The starting design was a 65-residue minibinder against a bacterial GrpB family protein. Its third helix lay along the target, and its C-terminal tail reached into a site lined with charged and aromatic side chains. All structures and binding outcomes described here came from computation, and none was measured.

Target sequence: MAELFHLRDVPRAQLDAERDRVLARLRSALPPAADAREVGSTAIPTLPGKGDLDLLVRAPAPAFDATRAALDALFPRDPQQLSCADYQGYRVPSPLGLDIAIQLTVLDGRWDDFLPFLDALRTDPDLLARYAALKRAWDGRPMDAYREAKAAFIRAALAAQRARRSADQRPSRSRRSPQTGPSSAAST

Starting binder sequence: MKLTEEEVLEKIKEINKNGFSEDLIFELMKMFSEKLDNGEIEEYSDESVDEVIEDHIIYHGEGYD

In silico complex, binder last:
Amino acid sequence: MAELFHLRDVPRAQLDAERDRVLARLRSALPPAADAREVGSTAIPTLPGKGDLDLLVRAPAPAFDATRAALDALFPRDPQQLSCADYQGYRVPSPLGLDIAIQLTVLDGRWDDFLPFLDALRTDPDLLARYAALKRAWDGRPMDAYREAKAAFIRAALAAQRARRSADQRPSRSRRSPQTGPSSAAST
Amino acid sequence: MKLTEEEVLEKIKEINKNGFSEDLIFELMKMFSEKLDNGEIEEYSDESVDEVIEDHIIYHGEGYD
Repeated sequence: MAELFHLRDVPRAQLDAERDRVLARLRSALPPAADAREVGSTAIPTLPGKGDLDLLVRAPAPAFDATRAALDALFPRDPQQLSCADYQGYRVPSPLGLDIAIQLTVLDGRWDDFLPFLDALRTDPDLLARYAALKRAWDGRPMDAYREAKAAFIRAALAAQRARRSADQRPSRSRRSPQTGPSSAAST
Repeated sequence: MKLTEEEVLEKIKEINKNGFSEDLIFELMKMFSEKLDNGEIEEYSDESVDEVIEDHIIYHGEGYD
């Protein structure tokens, strides 16, 4: 009934077994240009989570339709996920009863931010600590409210990362004027 | 330039053409309505359509969790 968010400690051996099983099927079936890998909280050992196994498939635009067709032949689409020309969600049945999801996106497409977010968590200890704290604070609380808090956190992290990428790509000129977000944000 | 609600609906339907679901369309339009009501967006536009779709992906995208 009422859907609550719960932190779960799923044994790493079970996650590894299911990850390896699904990735083996993907490697066998997907076009070679498609990339498939583990993402989400289980991809970071110190991050708590629901114990869901999440996989990301990225395909170059010319290979996207073929990649989606291969995934359609393997797994059911997730009707609660977006389904469009450049995105497709899937649910993967698990003999171990794990919740397994695949997200398919276009490499360098407009929704291709899963890896930038994961990289931000891996390279910014303060961001990782804040995300872990958010998940712990929501343990045992309503899932929809957790998803709202999670979405706000992720939006802020992605916005900050996009701002850094923009600043790094500006034409050469003298040091940029300070923006909002003074250097104190970098002092931890 | 501003879009009407009907134009936004048509854009969302076009984006979702290969996996179209009436429930998904309803959810996206509901998210639009909530954001307009609470001031997160001020108008229908191409930019606000992409923003709502991105929020849907982040909200439901298990790969962020």

On the helix, binder Ile53, His56, Ile57 and Ile58 together covered target Leu82, Tyr87, Trp111, Ala151 and Ile154. In the tail, binder Glu62 and Asp65 paired with basic target residues, while Tyr64 lay against target Phe114 and Phe117. Each step edited the best design so far, called the template.

In step 1, binder Tyr59 to Ile, in the third helix, kept the predicted interaction at about the template's strength. Tyrosine had hydrogen-bonded to target Asp144 and rested on Arg147 and Glu148. Isoleucine lost that bond but met target Arg147 and Ala151, and its backbone bonded to Lys150, suggesting that the tyrosine hydroxyl was dispensable. The edit was not kept.

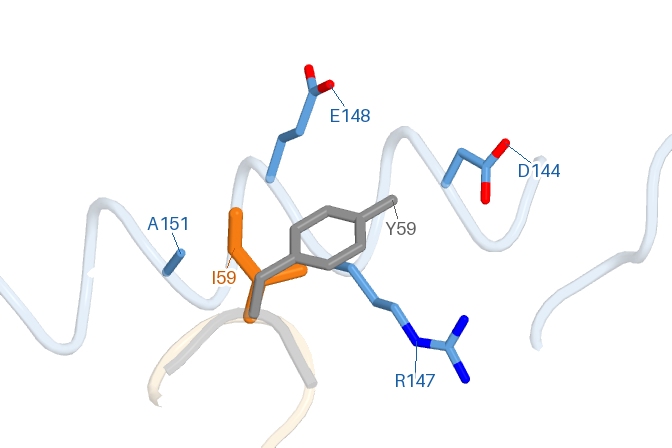
Binder Tyr59 to Ile near target Asp144, Arg147 and Ala151, with the old side chain gray, the new one orange and target residues blue. The close-ups each come from a single predicted structure, whose polar contacts are dashed; only those that persist from model to model count as bonds in the text.

In step 2, the binder variant Asp65 to Tyr was predicted to bind less strongly and was discarded. The terminal aspartate had formed salt bridges with target Lys50 and Lys135 and hydrogen bonds with Ser41 and Tyr146. The variant could not be placed reliably, so its contacts were unknown, but a bulky neutral ring presumably suited this cationic site poorly.

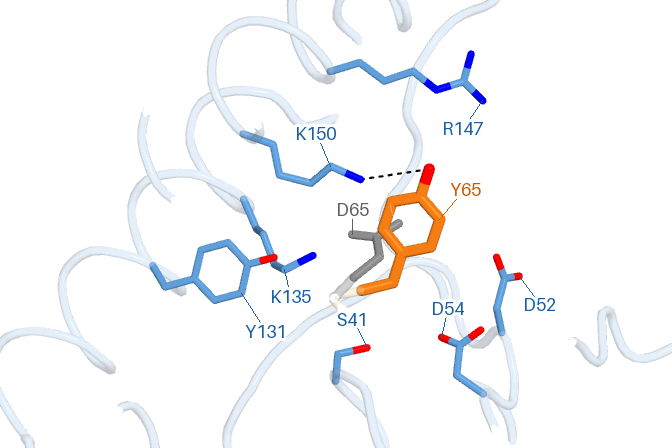
Binder Asp65 to Tyr near target Ser41, Lys135 and Lys150.

In step 3, a binder carrying Asn16 to Thr and Glu54 to Asp engaged the target about as strongly as the template in the model. In the first helix, threonine lost a hydrogen bond to the target Ser83 backbone. In the third, the shorter acid stayed on target Trp111 but lost the salt bridge to Arg162. A new bridge from binder Glu62 to target Arg91 may have compensated. Neither edit was retained.

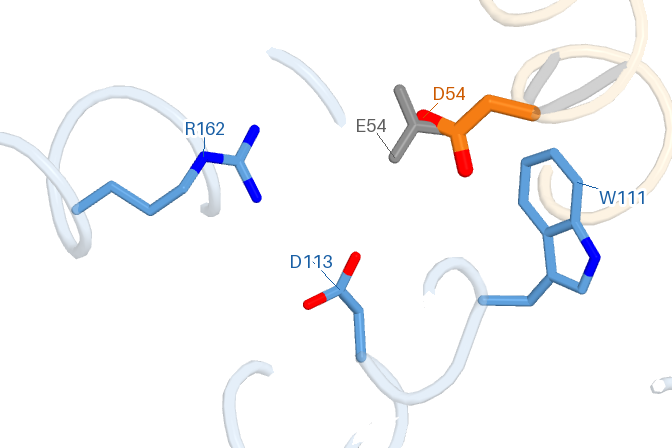
Binder Glu54 to Asp near target Trp111, Asp113 and Arg162.

Step 4 combined His56 to Phe and Ile57 to Leu in the binder's third helix, and the computed interaction held roughly level. Phenylalanine preserved histidine's contact with target Leu82, though not with Gln81, and leucine occupied the same patch of target Leu82, Tyr87 and Trp111 as isoleucine. Exchanging ring for ring and one aliphatic group for another apparently preserved enough packing. The template was unchanged.

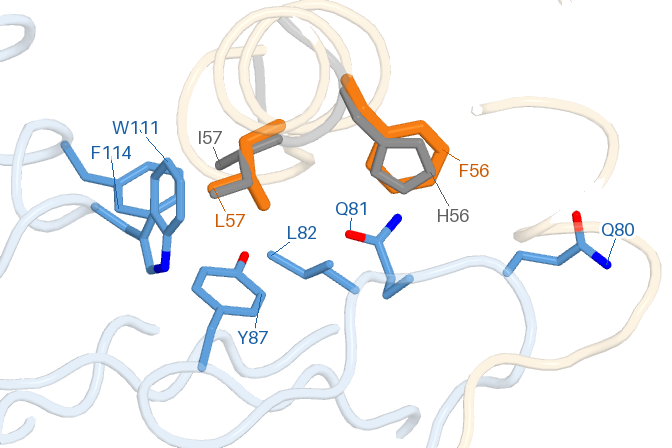
Binder His56 to Phe and Ile57 to Leu near target Gln81, Leu82, Tyr87 and Trp111.

In step 5, the binder with Ile15 to Val was expected to bind about as strongly. This first-helix position only grazed the target near Arg110 with either side chain, which may explain why removing one carbon mattered little. Isoleucine was retained.

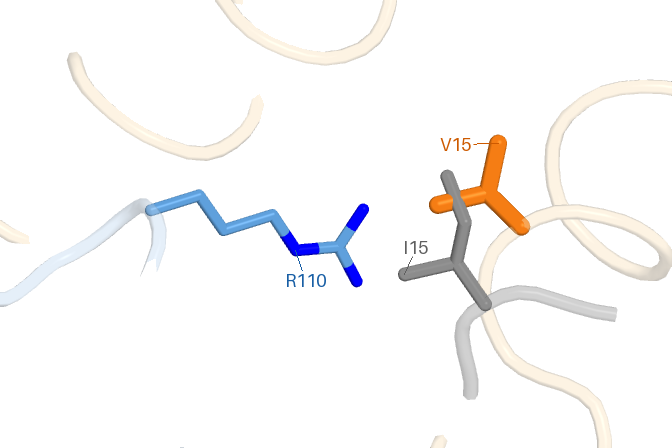
Binder Ile15 to Val near target Arg110, with the old binder superimposed on the new pose.

In step 6, Ile58 to Leu with His60 to Asn left the binder's modelled hold on the target about the same. Leucine kept the packing against target Ala151 and Ile154, reached Arg155 and added a backbone hydrogen bond to Lys150. Asparagine largely gave up histidine's contacts with target Gln81. These third-helix gains and losses may have cancelled, and neither edit was adopted.

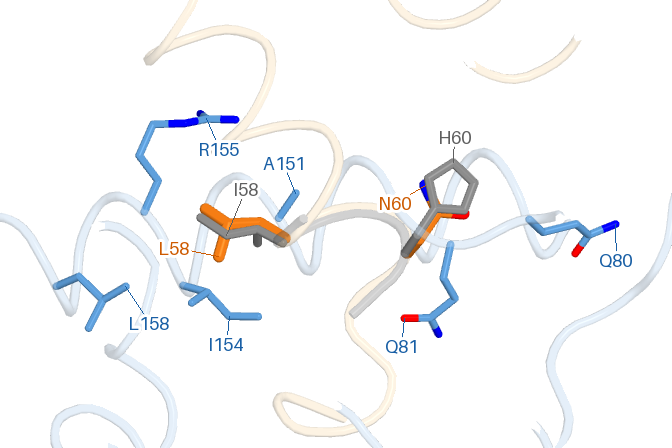
Binder Ile58 to Leu and His60 to Asn near target Gln81, Ala151, Ile154 and Arg155.

Step 7 made Tyr64 to Met and Asp65 to Glu in the binder's tail, and the predicted interaction lost strength. Tyrosine had nestled among target Phe114, Phe117, Ile154 and Leu158, while aspartate bridged target Lys50 and Lys135. No dependable pose emerged for the variant. Removing the ring or lengthening the acid could each have spoiled the fit, but their effects were inseparable, and both edits were dropped.

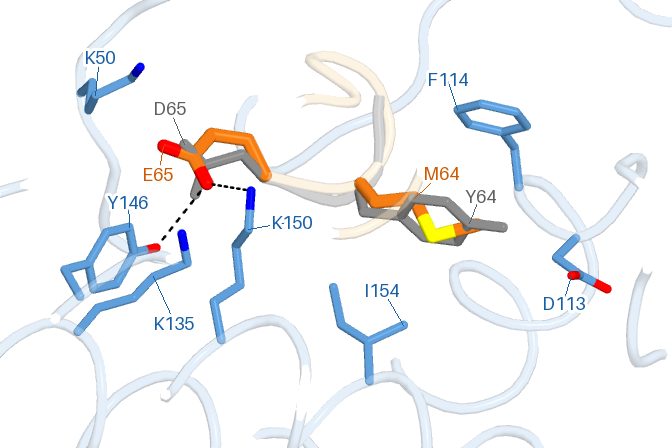
Binder Tyr64 to Met and Asp65 to Glu near target Lys50, Phe114, Lys135 and Ile154.

In step 8, the variant with Asn18 to Asp and Ser21 to Asn, in the loop after the binder's first helix, was predicted to bind more strongly and became the template. Binder Asn18 had only brushed target Arg77 and Ser83, and Ser21 had no persistent partner. Neither new residue held a stable contact in this model, so the contacts did not explain the gain, nor could either edit be credited alone.

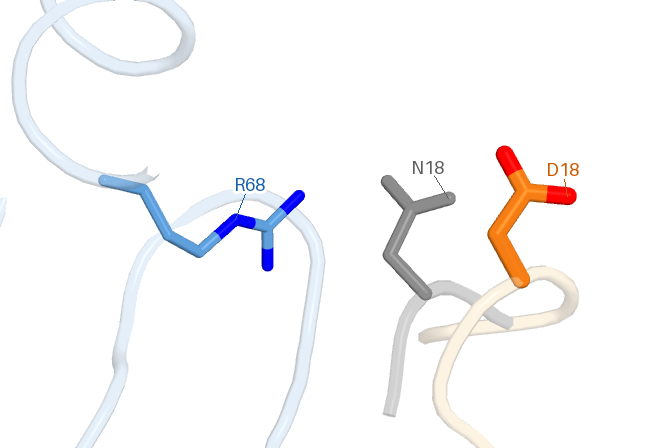
Binder Asn18 to Asp shown with target Arg68.

In step 9, Leu24 to Val in the binder's second helix gave stronger computed engagement than the template and was carried forward. Both side chains rested on target Leu82, but after the edit binder Asn16 did so too. The smaller, branched valine may have let the binder settle more closely around this target loop.

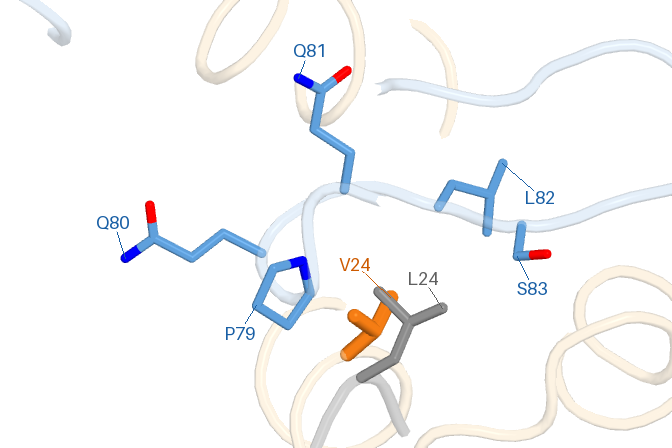
Binder Leu24 to Val beside the target loop from Pro79 to Ser83.

In step 10, binder Asp55 to Phe, in the third helix, strengthened the predicted interaction and joined the template. Aspartate had formed a salt bridge with target Arg155, whereas phenylalanine lay against both Arg155 and Ala151. Binder Glu54 picked up a bridge to that arginine, and the backbone of binder Ile58 bonded to target Lys150. The edit thus seemed to add nonpolar packing while a neighbour maintained the charge pairing.

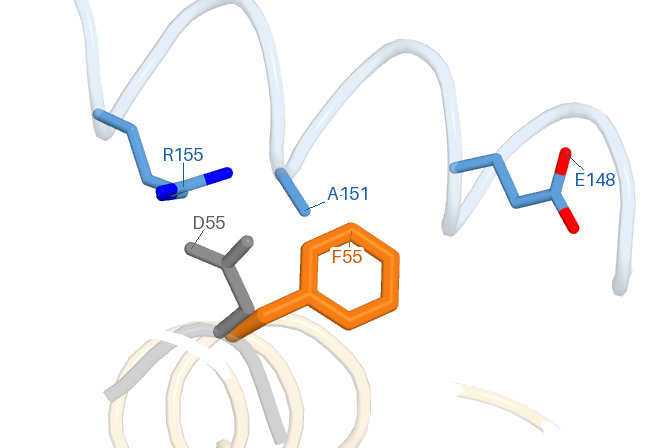
Binder Asp55 to Phe near target Glu148, Ala151 and Arg155.

In step 11, the binder with His56 to Met was expected to bind far less strongly and was rejected. Histidine had lain against target Gln81 and Leu82 and, in this template, hydrogen-bonded to the Leu82 backbone. Methionine merely skimmed target Gln80, and binder Val24 and His60 both lost their packing against target Gln81. A flexible chain apparently could not support this loop as a flat ring did.

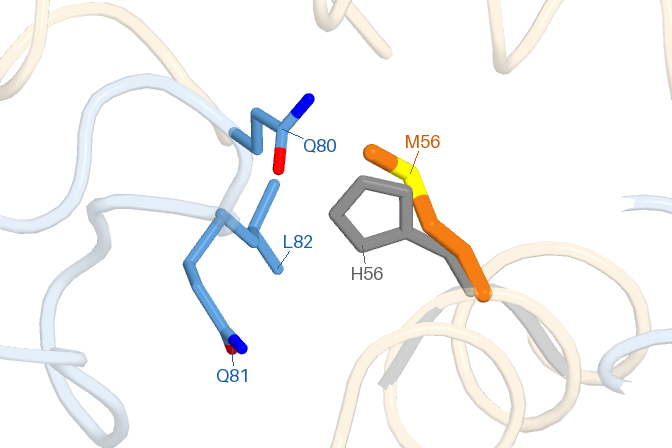
Binder His56 to Met near target Gln80, Gln81 and Leu82.

In step 12, a binder with the loop edits Phe20 to Tyr and Gly61 to Asp engaged the target less strongly in the model. Tyrosine lost phenylalanine's marginal contact with target Arg77, and aspartate, like glycine, only grazed target Lys150. Such faint contacts did not account for the decline or identify which edit caused it. Both were discarded.

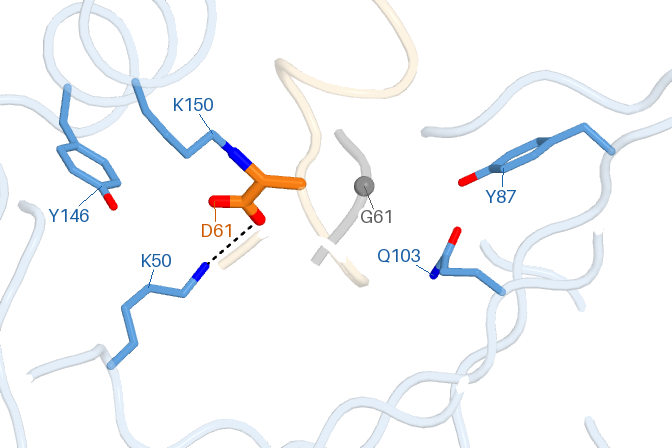
Binder Gly61 to Asp near target Tyr87, Gln103 and Lys150.

In step 13, binder His56 to Leu greatly weakened the computed interaction and was not kept. Leucine made no lasting contact in place of histidine's with target Gln81 and Leu82, and binder Phe20 now lay on that loop. Contacts present in the template also vanished, between binder Asp18 and target Arg68 and Arg77, and between binder Asn21 and target Pro79. Since phenylalanine had been tolerated in step 4, albeit with a second edit on an earlier template, ring shape plausibly mattered more than hydrophobicity alone.

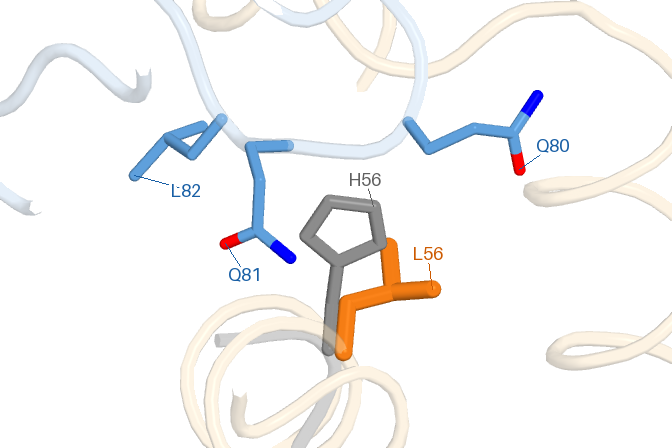
Binder His56 to Leu near target Gln80, Gln81 and Leu82.

In step 14, the binder variant Tyr59 to Glu was predicted to bind about as strongly. Glutamate lost the hydrogen bond to target Asp144 and brought negative charge near Glu148, yet kept the contacts with Arg147 and Lys150. As with isoleucine earlier, packing and a backbone bond seemed sufficient here. Tyrosine stayed in the template.

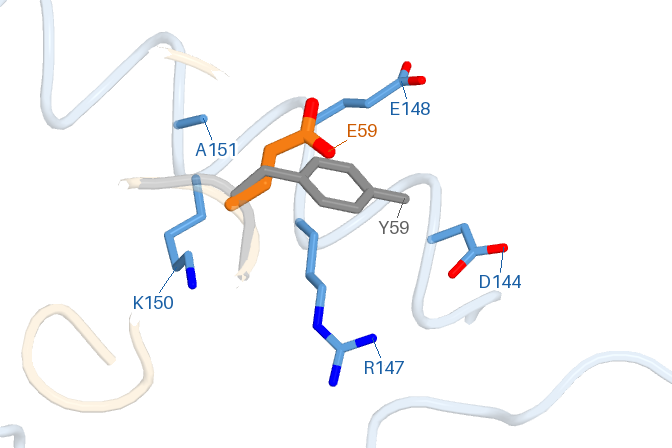
Binder Tyr59 to Glu near target Asp144, Arg147, Glu148 and Lys150.

In step 15, Gly61 to Ser at the start of the binder's tail left modelled engagement about equal to the template's. Where glycine had made only glancing contacts, serine hydrogen-bonded to target Gln103, touched Phe114 and bonded through its backbone to Lys150. However, binder Asp65 lost a backbone-to-backbone bond with target Ser41, possibly offsetting these additions. The edit was set aside.

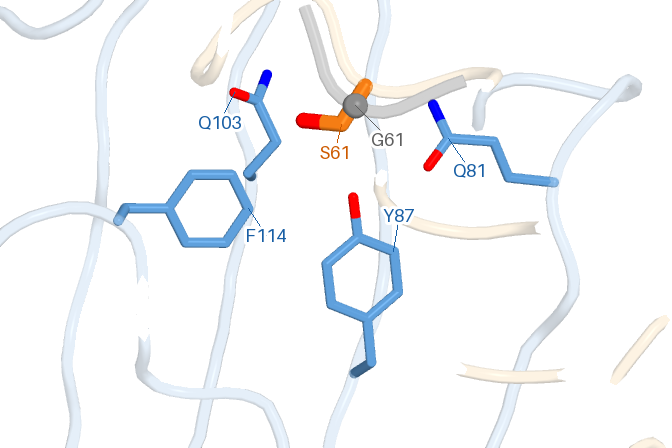
Binder Gly61 to Ser near target Tyr87, Gln103 and Phe114.

In step 16, binder Glu51 to Gln, in the third helix, roughly preserved the predicted strength of the interaction. Either side chain scarcely reached target Arg155, so the charge probably contributed little, and binder Glu40 gained a salt bridge to that arginine. The edit was not carried forward.

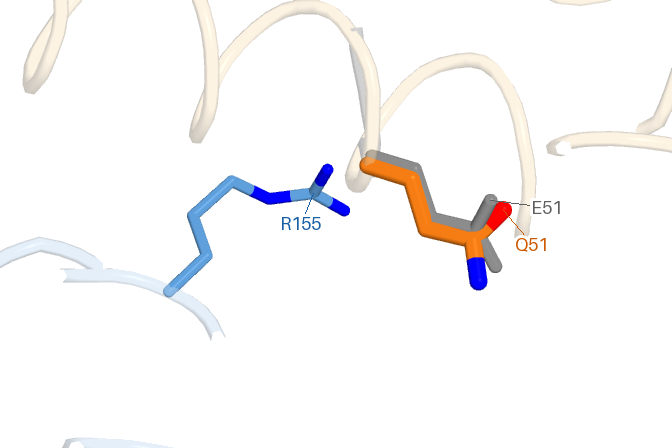
Binder Glu51 to Gln near target Arg155.

The best design was the template from step 10, carrying Asn18 to Asp, Ser21 to Asn, Leu24 to Val and Asp55 to Phe. It was predicted to bind far more strongly than the starting design, and its interface was modelled with confidence.

Final binder sequence: MKLTEEEVLEKIKEINKDGFNEDVIFELMKMFSEKLDNGEIEEYSDESVDEVIEFHIIYHGEGYD

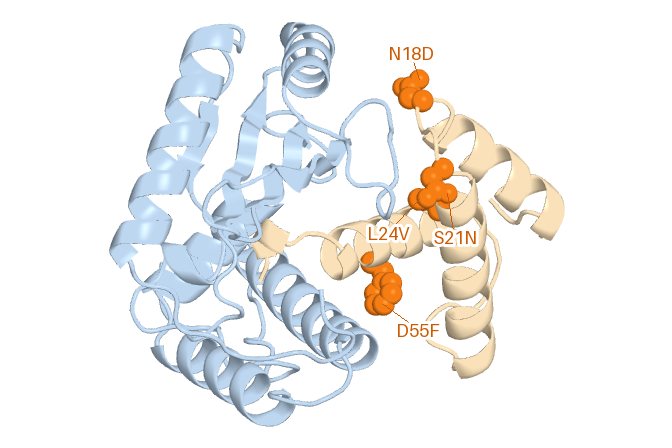
The whole final complex, with the target pale blue, the binder pale orange and side chains that differ from the start as orange spheres.

Overall, the predictions favored a binder anchored by its third helix and tail. On the helix, they favored a ring at position 56 against target Leu82, branched hydrophobic residues at 57 and 58 against target Trp111 and Ile154 respectively, and phenylalanine at 55 over target Ala151 and Arg155. In the tail, they favored keeping binder Tyr64 among the target's phenylalanines and binder Asp65 between its lysines. Near target Leu82, they preferred valine to leucine at binder position 24, along with the binder pair Asp18 and Asn21, which in the final model bonded to target Arg68 and the Pro79 backbone respectively. Binder positions 15, 51 and 59 tolerated the substitutions tried. The predictions argued most strongly against methionine or leucine at binder position 56, and also against tyrosine at 65, Met64 combined with Glu65, and Tyr20 combined with Asp61.